Target, chloroplast translation initiation factor IF-1: MKKDSNLINAEGLVTESLSNGMFRVRLDNESEIIAYISGRIRQNCIRILPGDRVKVELSAYDLTRGRIVYRLRNKSANDEITF

Starting design, a 68-residue minibinder: PSEEERAFEELDELMDMAFEAIEKNPKAKEEYWNKYKEAQAAVYQGNYDKYEPLREELRRELEEALNQ

This is the structural model for those sequences.
């Protein structure tokens, strides 16, 4: 929303589908959050599943909860295998 | 808009308010998230009779925080 506030945008991987539009997401910085589906995602009938990459919004004042705002393309599973 | 469609718009609005209210009243953040979770669950269950009072209660609390 335009009038907000210190929102942080982050990307991560959905690790678990919780009920009622809630998901566990491991962000690229390795932290783990609970994320809620946005109304836009829901209204566009976008299905979120474990393994999907997503963009989330978080408050700078609570880094443990966020809102899923985009489903990103997750075609590159295991692109890099390094030893 | 349908009742479901309106409810999801209202939930997004509540989330926007919660993001801002947490800045002003961080000690209440778990209460806001718990009530948001309950309100969203009611929408997913199609139970708008349960949803409406939850939404109104949460909105009032968020507005109170934002007006401090």
């Amino acid at each position: 929303m335009k009038k907000d506030s210190n929102l942080i945008n982050a990307e991560g991987l959905v690790t678990e589908s919780l009920s009622n539009g809630m998901f566990r997401v491991r962000l690229d910085n390795e932290s783990e959050i609970i994320a809620y589906i946005s109304g836009r995602i829901r209204q566009n009938c976008i299905r979120i599943l474990p393994g999907d990459r997503v963009k989330v919004e978080l408050s700078a004042y609570d880094l443990t909860r966020g809102r899923i705002v985009y489903r990103l393309r997750n075609k590159s599973a295991n692109d890099e295998i390094t030893f | 808009p349908s009742e479901e469609e309106r409810a999801f718009e209202e939930l997004d609005e509540l989330m926007d308010m919660a993001f801002e209210a947490i800045e002003k009243n961080p000690k209440a953040k778990e209460e806001y998230w718990n009530k948001y979770k309950e309100a969203q669950a009611a929408v997913y269950q199609g139970n708008y009779d349960k949803y409406e009072p939850l939404r109104e209660e949460l909105r009032r609390e968020l507005e109170e925080a934002l007006n401090q």

The site spans the target's strands (Leu7, Met22, Tyr36, Glu57 to Ser59, Arg65 to Arg67), loops (Asn20, Gly21, Tyr61, Asp62) and a short helix (Gly39 to Gln43). The binder meets it with its first two helices. All structures and binding effects here come from computation, not experiment. Throughout, substituted positions belong to the binder, and the residues they contact belong to the target.

The first variant changes Glu9 to Lys, Glu23 to Tyr and Tyr44 to Glu. Glu9 grazes Gln43, Glu23 rests on Tyr61, and Tyr44 lies against Asn20 and Gly21. Predicted affinity is far lower, and the starting design remains the current lead. The complex cannot be modelled reliably, so the cause is uncertain, though losing the ring at position 44 may contribute.

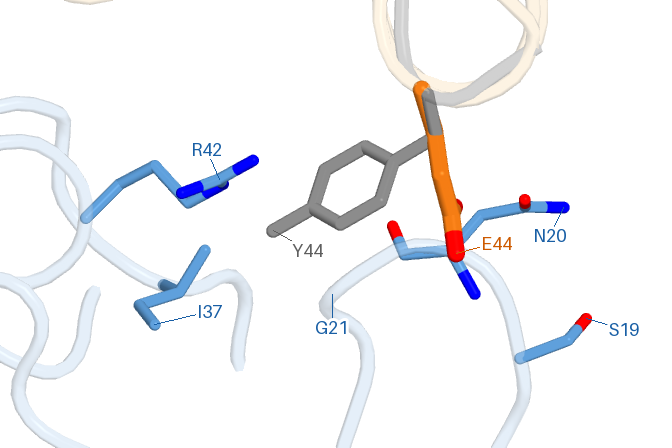
Tyr44 to Glu, overlaid on the starting pose near target Asn20, Gly21 and Arg42, with the old side chain gray, the new one orange and target residues blue. Each close-up shows one of several predicted models, with close polar atoms joined by dashes; the description keeps to bonds found in a majority of the models.

Met15 to Ile is paired with Lys29 to Ser. Met15 contacts target Tyr36 and Arg67, while Lys29 forms a salt bridge with Asp62. The pair is computed to be favorable and becomes the current lead. Ile15 keeps only the Arg67 contact, Ser29 hydrogen-bonds to Asp62, and binder Pro26 now meets Tyr61. Shorter, less flexible side chains may let the helices settle more closely, but neither substitution can be credited alone.

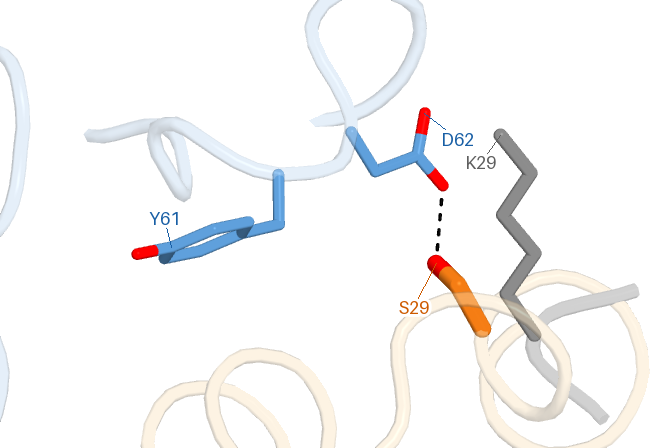
Lys29 to Ser, with target Tyr61 and Asp62.

On the second helix, Lys37 to Gln, Gln40 to Tyr and Ala41 to Ser come together. Lys37 touches Met22 and target Tyr36, Gln40 bonds to the Asn20 backbone, and Ala41 sits against Asn20. Predicted affinity is about the same, so none is kept. Gln37 hydrogen-bonds to target Tyr36, and Tyr40 to the backbones of Gly21 and Ile37. Losses on the first helix, including binder Asp12's backbone bond to Arg67, may offset these gains.

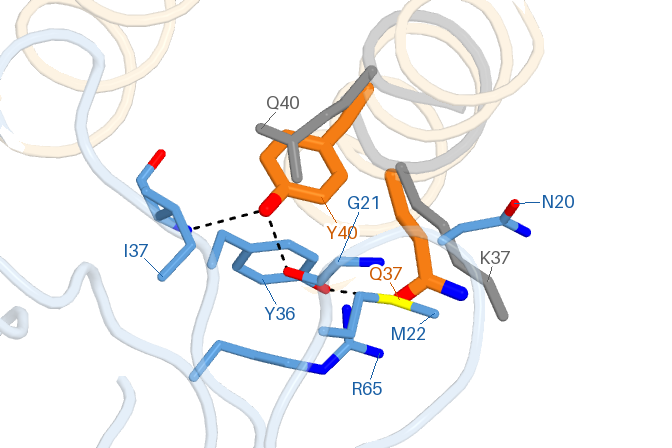
Gln40 to Tyr and Lys37 to Gln, with target Asn20, Gly21, Met22, Tyr36 and Ile37.

Another variant combines Glu23 to Gly, Glu30 to Asp and Gln40 to Asn. In the current lead, Glu23 rests on Tyr61, Glu30 has no lasting partner, and Gln40 bonds to the Asn20 backbone. Predicted affinity is higher, and all three are carried forward. Gly23 scarcely reaches Tyr61, Asp30 forms a salt bridge with Arg65 despite lying near the like-charged Asp62, and Asn40 preserves the backbone bond. Shorter side chains may again fit better, although their separate effects are unresolved.

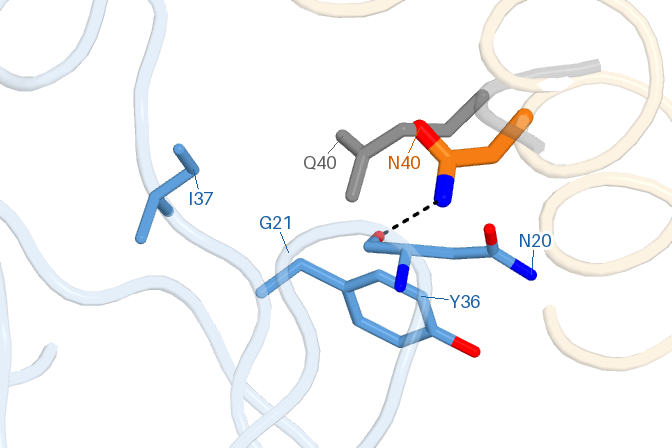
Gln40 to Asn, with target Asn20 and Gly21.

Phe19 to Tyr is tried with Asn25 to Ser and Arg55 to Tyr. Phe19 nestles among Leu7, Glu57, Leu58, Ser59 and Arg67, while the other two make no stable target contact. The set is computed to be neutral and is not adopted. Tyr19 trades packing on Arg67 for hydrogen bonds to the Glu57 and Arg67 backbones. These may only repay the cost of taking its hydroxyl out of water.

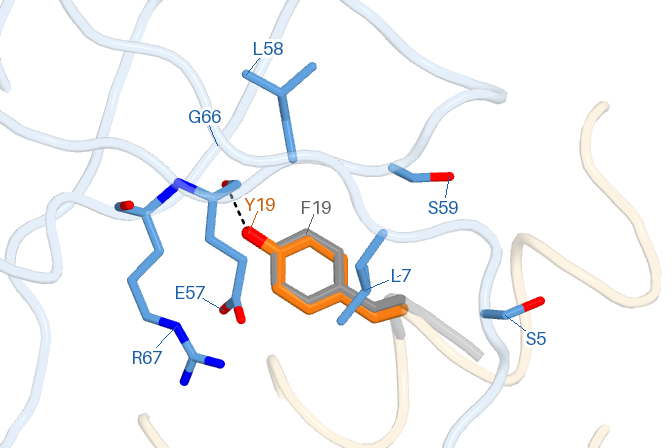
Phe19 to Tyr, with target Leu7, Glu57, Leu58, Ser59 and Arg67.

Phe19 to Tyr, in that same pocket, and the noncontacting Arg55 to Tyr are then tried with Asn25 left intact. Predicted affinity again matches the current lead. Tyr19 makes the same bonds, so Ser25 was evidently not masking a benefit.

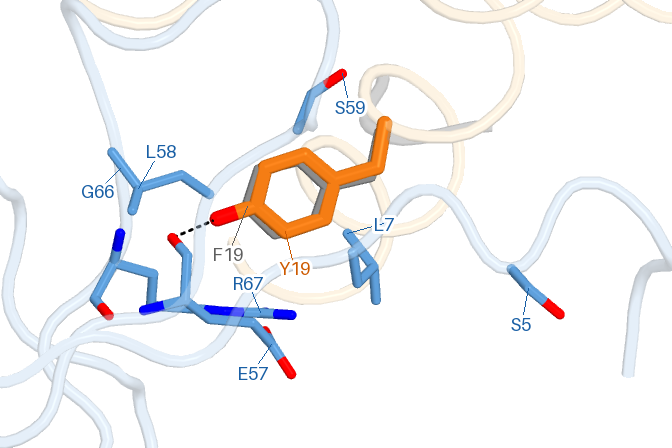
Phe19 to Tyr, with target residues including Glu57 and Arg67.

Phe19 to Tyr also appears alongside Glu20 to Ala and Tyr36 to Leu. Glu20 brushes Lys2, and binder Tyr36 leans on target Tyr36. There is little computed effect, and the current lead stands. Tyr19 behaves as before, while Ala20 and Leu36 lose touch with the target, suggesting that both old contacts are dispensable.

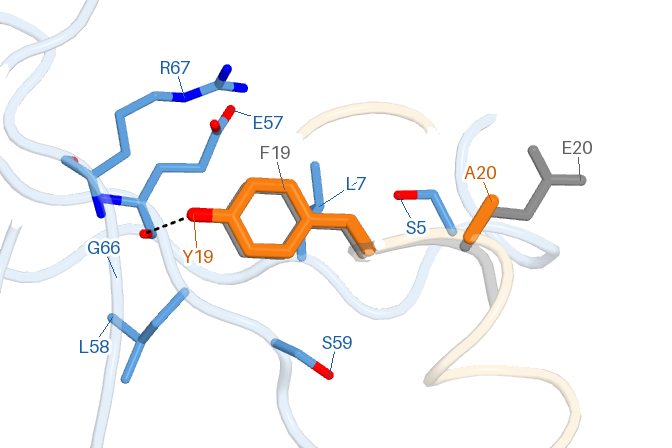
Phe19 to Tyr and Glu20 to Ala, with target Leu7, Glu57 and Arg67.

Asp30 to Glu and Tyr36 to Gln alter the Arg65 salt bridge partner and the ring against target Tyr36. Predicted affinity hardly moves, and neither is retained. Glu30 loses the bridge but also escapes Asp62, while Gln36 still touches target Tyr36. Attraction and repulsion at position 30 may roughly cancel.

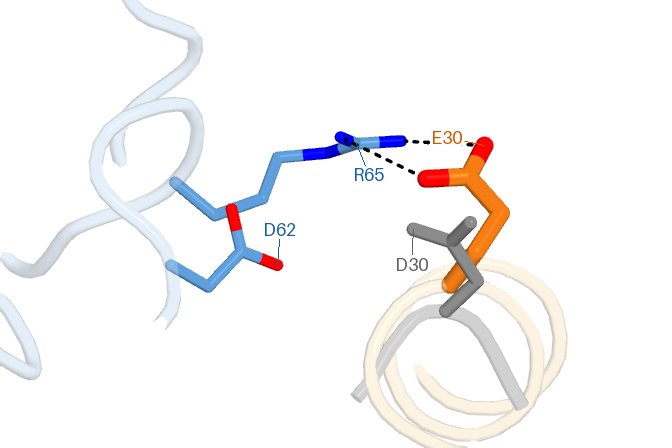
Asp30 to Glu, with target Asp62 and Arg65.

The next substitutions are Glu20 to His, Gly23 to Val and Tyr44 to Gln. Glu20 and Gly23 lightly touch Lys2 and Tyr61, respectively, while Tyr44 covers Asn20 and Gly21 and now hydrogen-bonds to Arg42. The variant is computed to be unfavorable and is set aside. His20 grazes Asp4, Val23 packs against Asn6 and Tyr61, and Gln44 retains only Asn20. Loss of the ring would fit the first variant too, although both also put a larger residue at position 23.

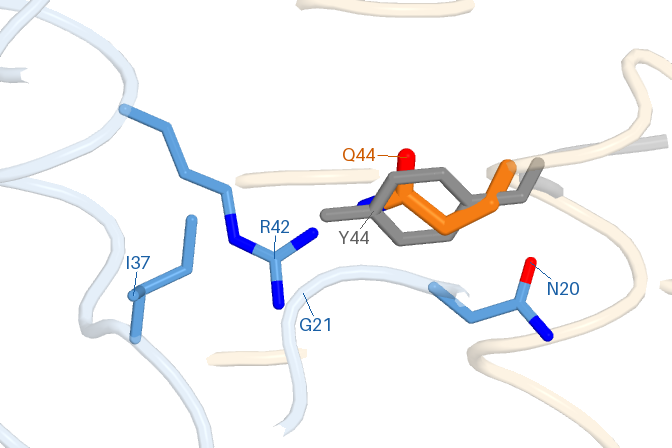
Tyr44 to Gln, with target Asn20, Gly21 and Arg42.

Ser29 to Ala accompanies Gly46 to Lys and Ala65 to Val. Only Ser29 engages the target, through its hydrogen bond to Asp62. Predicted affinity is essentially unchanged, and the current lead stays. Ala29 still touches Asp62, and binder Trp33 takes up a hydrogen bond to it, so small size may matter more here than the hydroxyl.

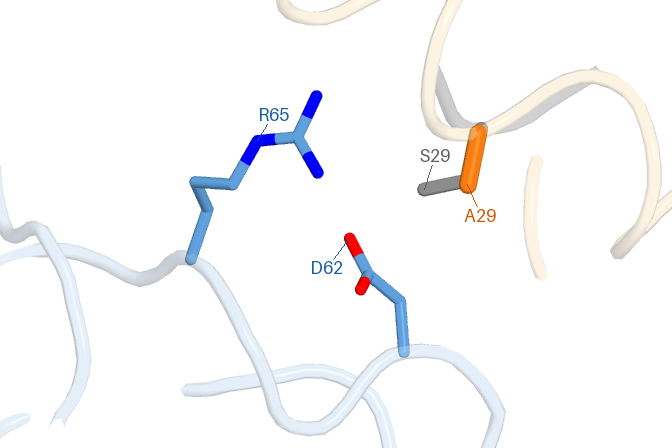
Ser29 to Ala, with target Asp62 and Arg65.

Phe19 to Leu, Tyr36 to Phe and Lys37 to Phe affect contacts with the Leu7 pocket, target Tyr36 and Met22, respectively. The combination is computed to be strongly unfavorable and is dropped. Leu19 no longer reaches Arg67, Phe36 keeps its contact, and Phe37 adds Arg65. Because Tyr is tolerated at position 19, the pocket may need an aromatic ring, though bulk at position 37 could also be responsible.

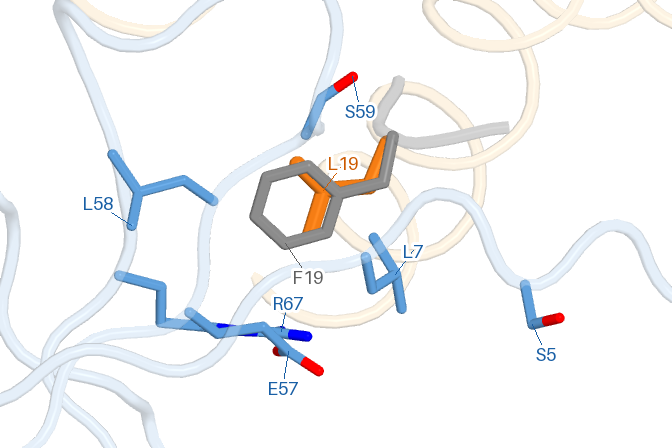
Phe19 to Leu, with target Leu7, Glu57, Leu58, Ser59 and Arg67.

Glu5 to Tyr, Asp12 to Glu and Tyr36 to Asn follow. Glu5 skims Gln43, and binder Tyr36 meets target Tyr36. Asp12 bonds to the Gly39 backbone and holds Arg67 through both a salt bridge and its own backbone. Predicted affinity is much lower, so the current lead is kept. Tyr5 and Asn36 make only glancing contacts, while Glu12 keeps the bridge and Gly39 bond, presses on Ser38 and loses its backbone bond. The longer acid may fit poorly, but that same bond was lost earlier without net cost, so the contacts do not fully explain the drop.

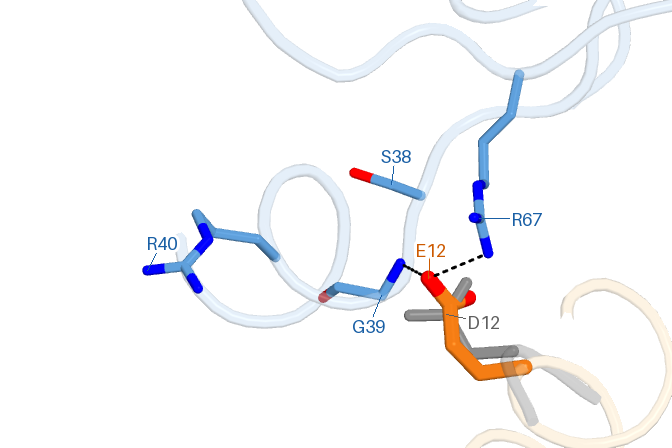
Asp12 to Glu, with target Ser38, Gly39 and Arg67.

Asp12 to Leu and Asp16 to Ser replace two residues that each form a salt bridge with Arg67. Predicted affinity is drastically lower, and the variant is discarded. No dependable binding arrangement emerges, probably because Arg67 loses both charged partners and leucine's side chain cannot bond to Gly39.

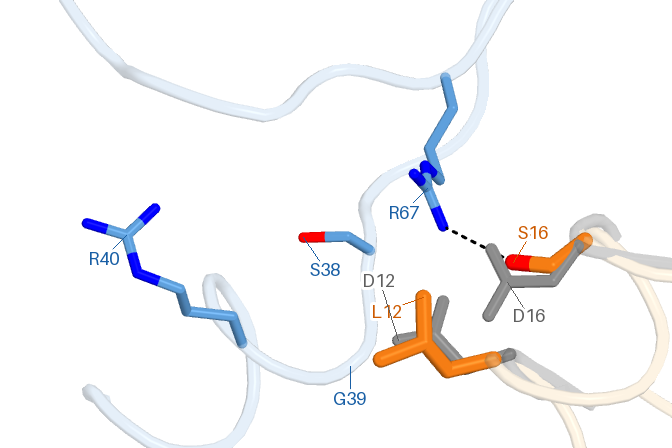
Asp12 to Leu and Asp16 to Ser, with target Gly39 and Arg67.

Lys24 to Arg is combined with Lys37 to Glu. Lys24 just reaches Lys2, and Lys37 lies on Met22. The pair is computed to make little difference and is not carried forward. Arg24 has no steady partner, while Glu37 keeps Met22, hydrogen-bonds to target Tyr36 and forms a salt bridge with Arg65. Competition from water may limit the value of these polar contacts.

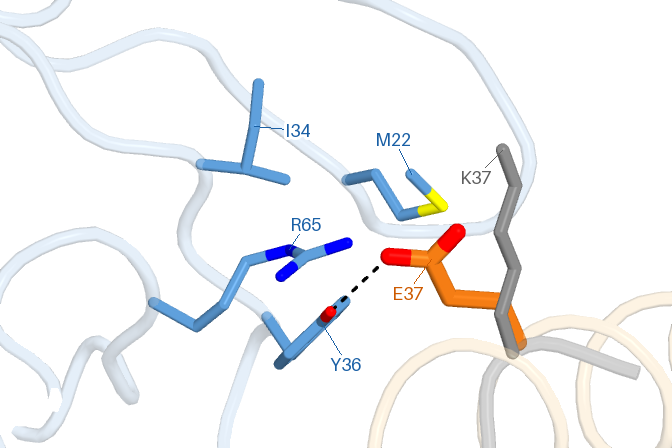
Lys37 to Glu, with target Met22, Tyr36 and Arg65.

A further variant carries Phe8 to Glu, Asn40 to Gln and Gln68 to Pro. Phe8 rests against Arg42, Asn40 bonds to the Asn20 backbone, and Gln68 is free of the target. It is computed to be highly unfavorable, leaving the current lead in place. Glu8 gains a salt bridge with Arg42, and Gln40 keeps the backbone bond. Since earlier leads accommodate Gln40, the likeliest explanation is that a charge pair cannot replace the ring's packing.

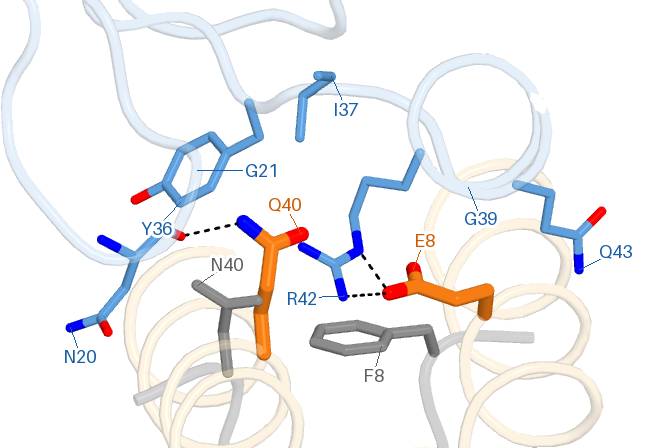
Asn40 to Gln and Phe8 to Glu, with target Asn20, Gly39 and Arg42.

Glu5 to Ala, Ile15 to Leu and Lys37 to Glu change residues that graze Gln43, pack on Arg67 and touch Met22, respectively. Predicted affinity is lower, and none is adopted. Ala5 loses contact, Leu15 adds target Tyr36, and Glu37 again pairs with Arg65, which binder Asp30 releases. Glu37 was tolerated before, so Leu15 or Ala5 is the more likely cause.

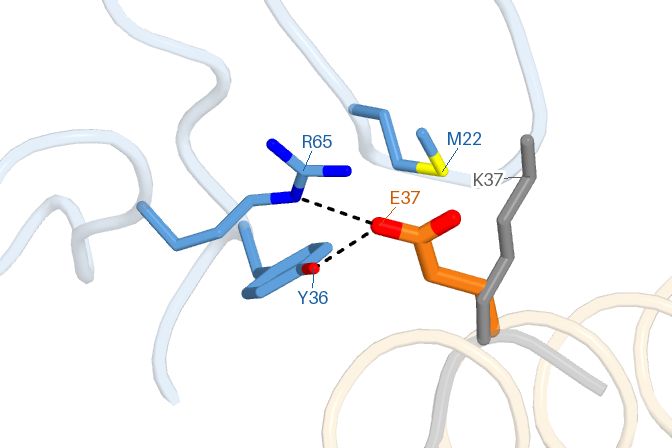
Lys37 to Glu, with target Met22, Tyr36 and Arg65.

The best design overall is the fourth variant, carrying Ile15, Gly23, Ser29, Asp30 and Asn40. Its interface is confidently modelled, and its predicted affinity is higher than the starting design's.

Final design: PSEEERAFEELDELIDMAFEAIGKNPKASDEYWNKYKEANAAVYQGNYDKYEPLREELRRELEEALNQ

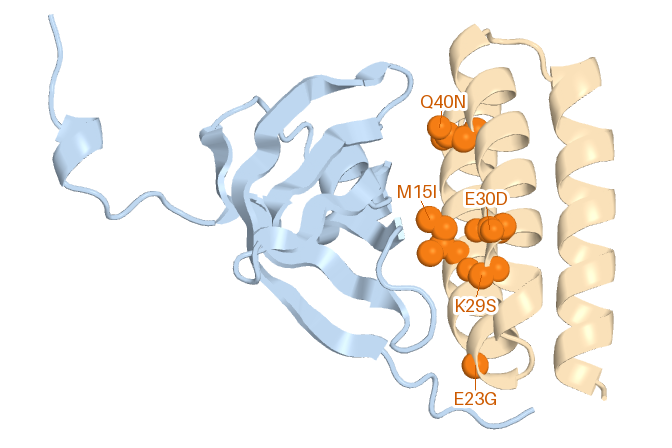
The final complex, with the target pale blue, the binder pale orange and side chains that differ from the start as orange spheres.

Although substitutions were only tested in groups, the predictions favor a binder that surrounds target Arg67 with aspartates at positions 12 and 16, isoleucine at 15 and an aromatic ring, Phe or Tyr, at 19. They also favor Phe8 against Arg42 and Tyr44 over Asn20 and Gly21. Compact side chains suit position 23 beside Tyr61, position 29 beside Asp62 and position 40, where Asn bonds to the Asn20 backbone. Position 30 accepts either acid, and positions 36 and 37 accept several replacements. The predictions argue against lengthening Asp12, removing the acids around Arg67, or exchanging the rings at 8, 19 and 44 for nonaromatic side chains, even where a new salt bridge results.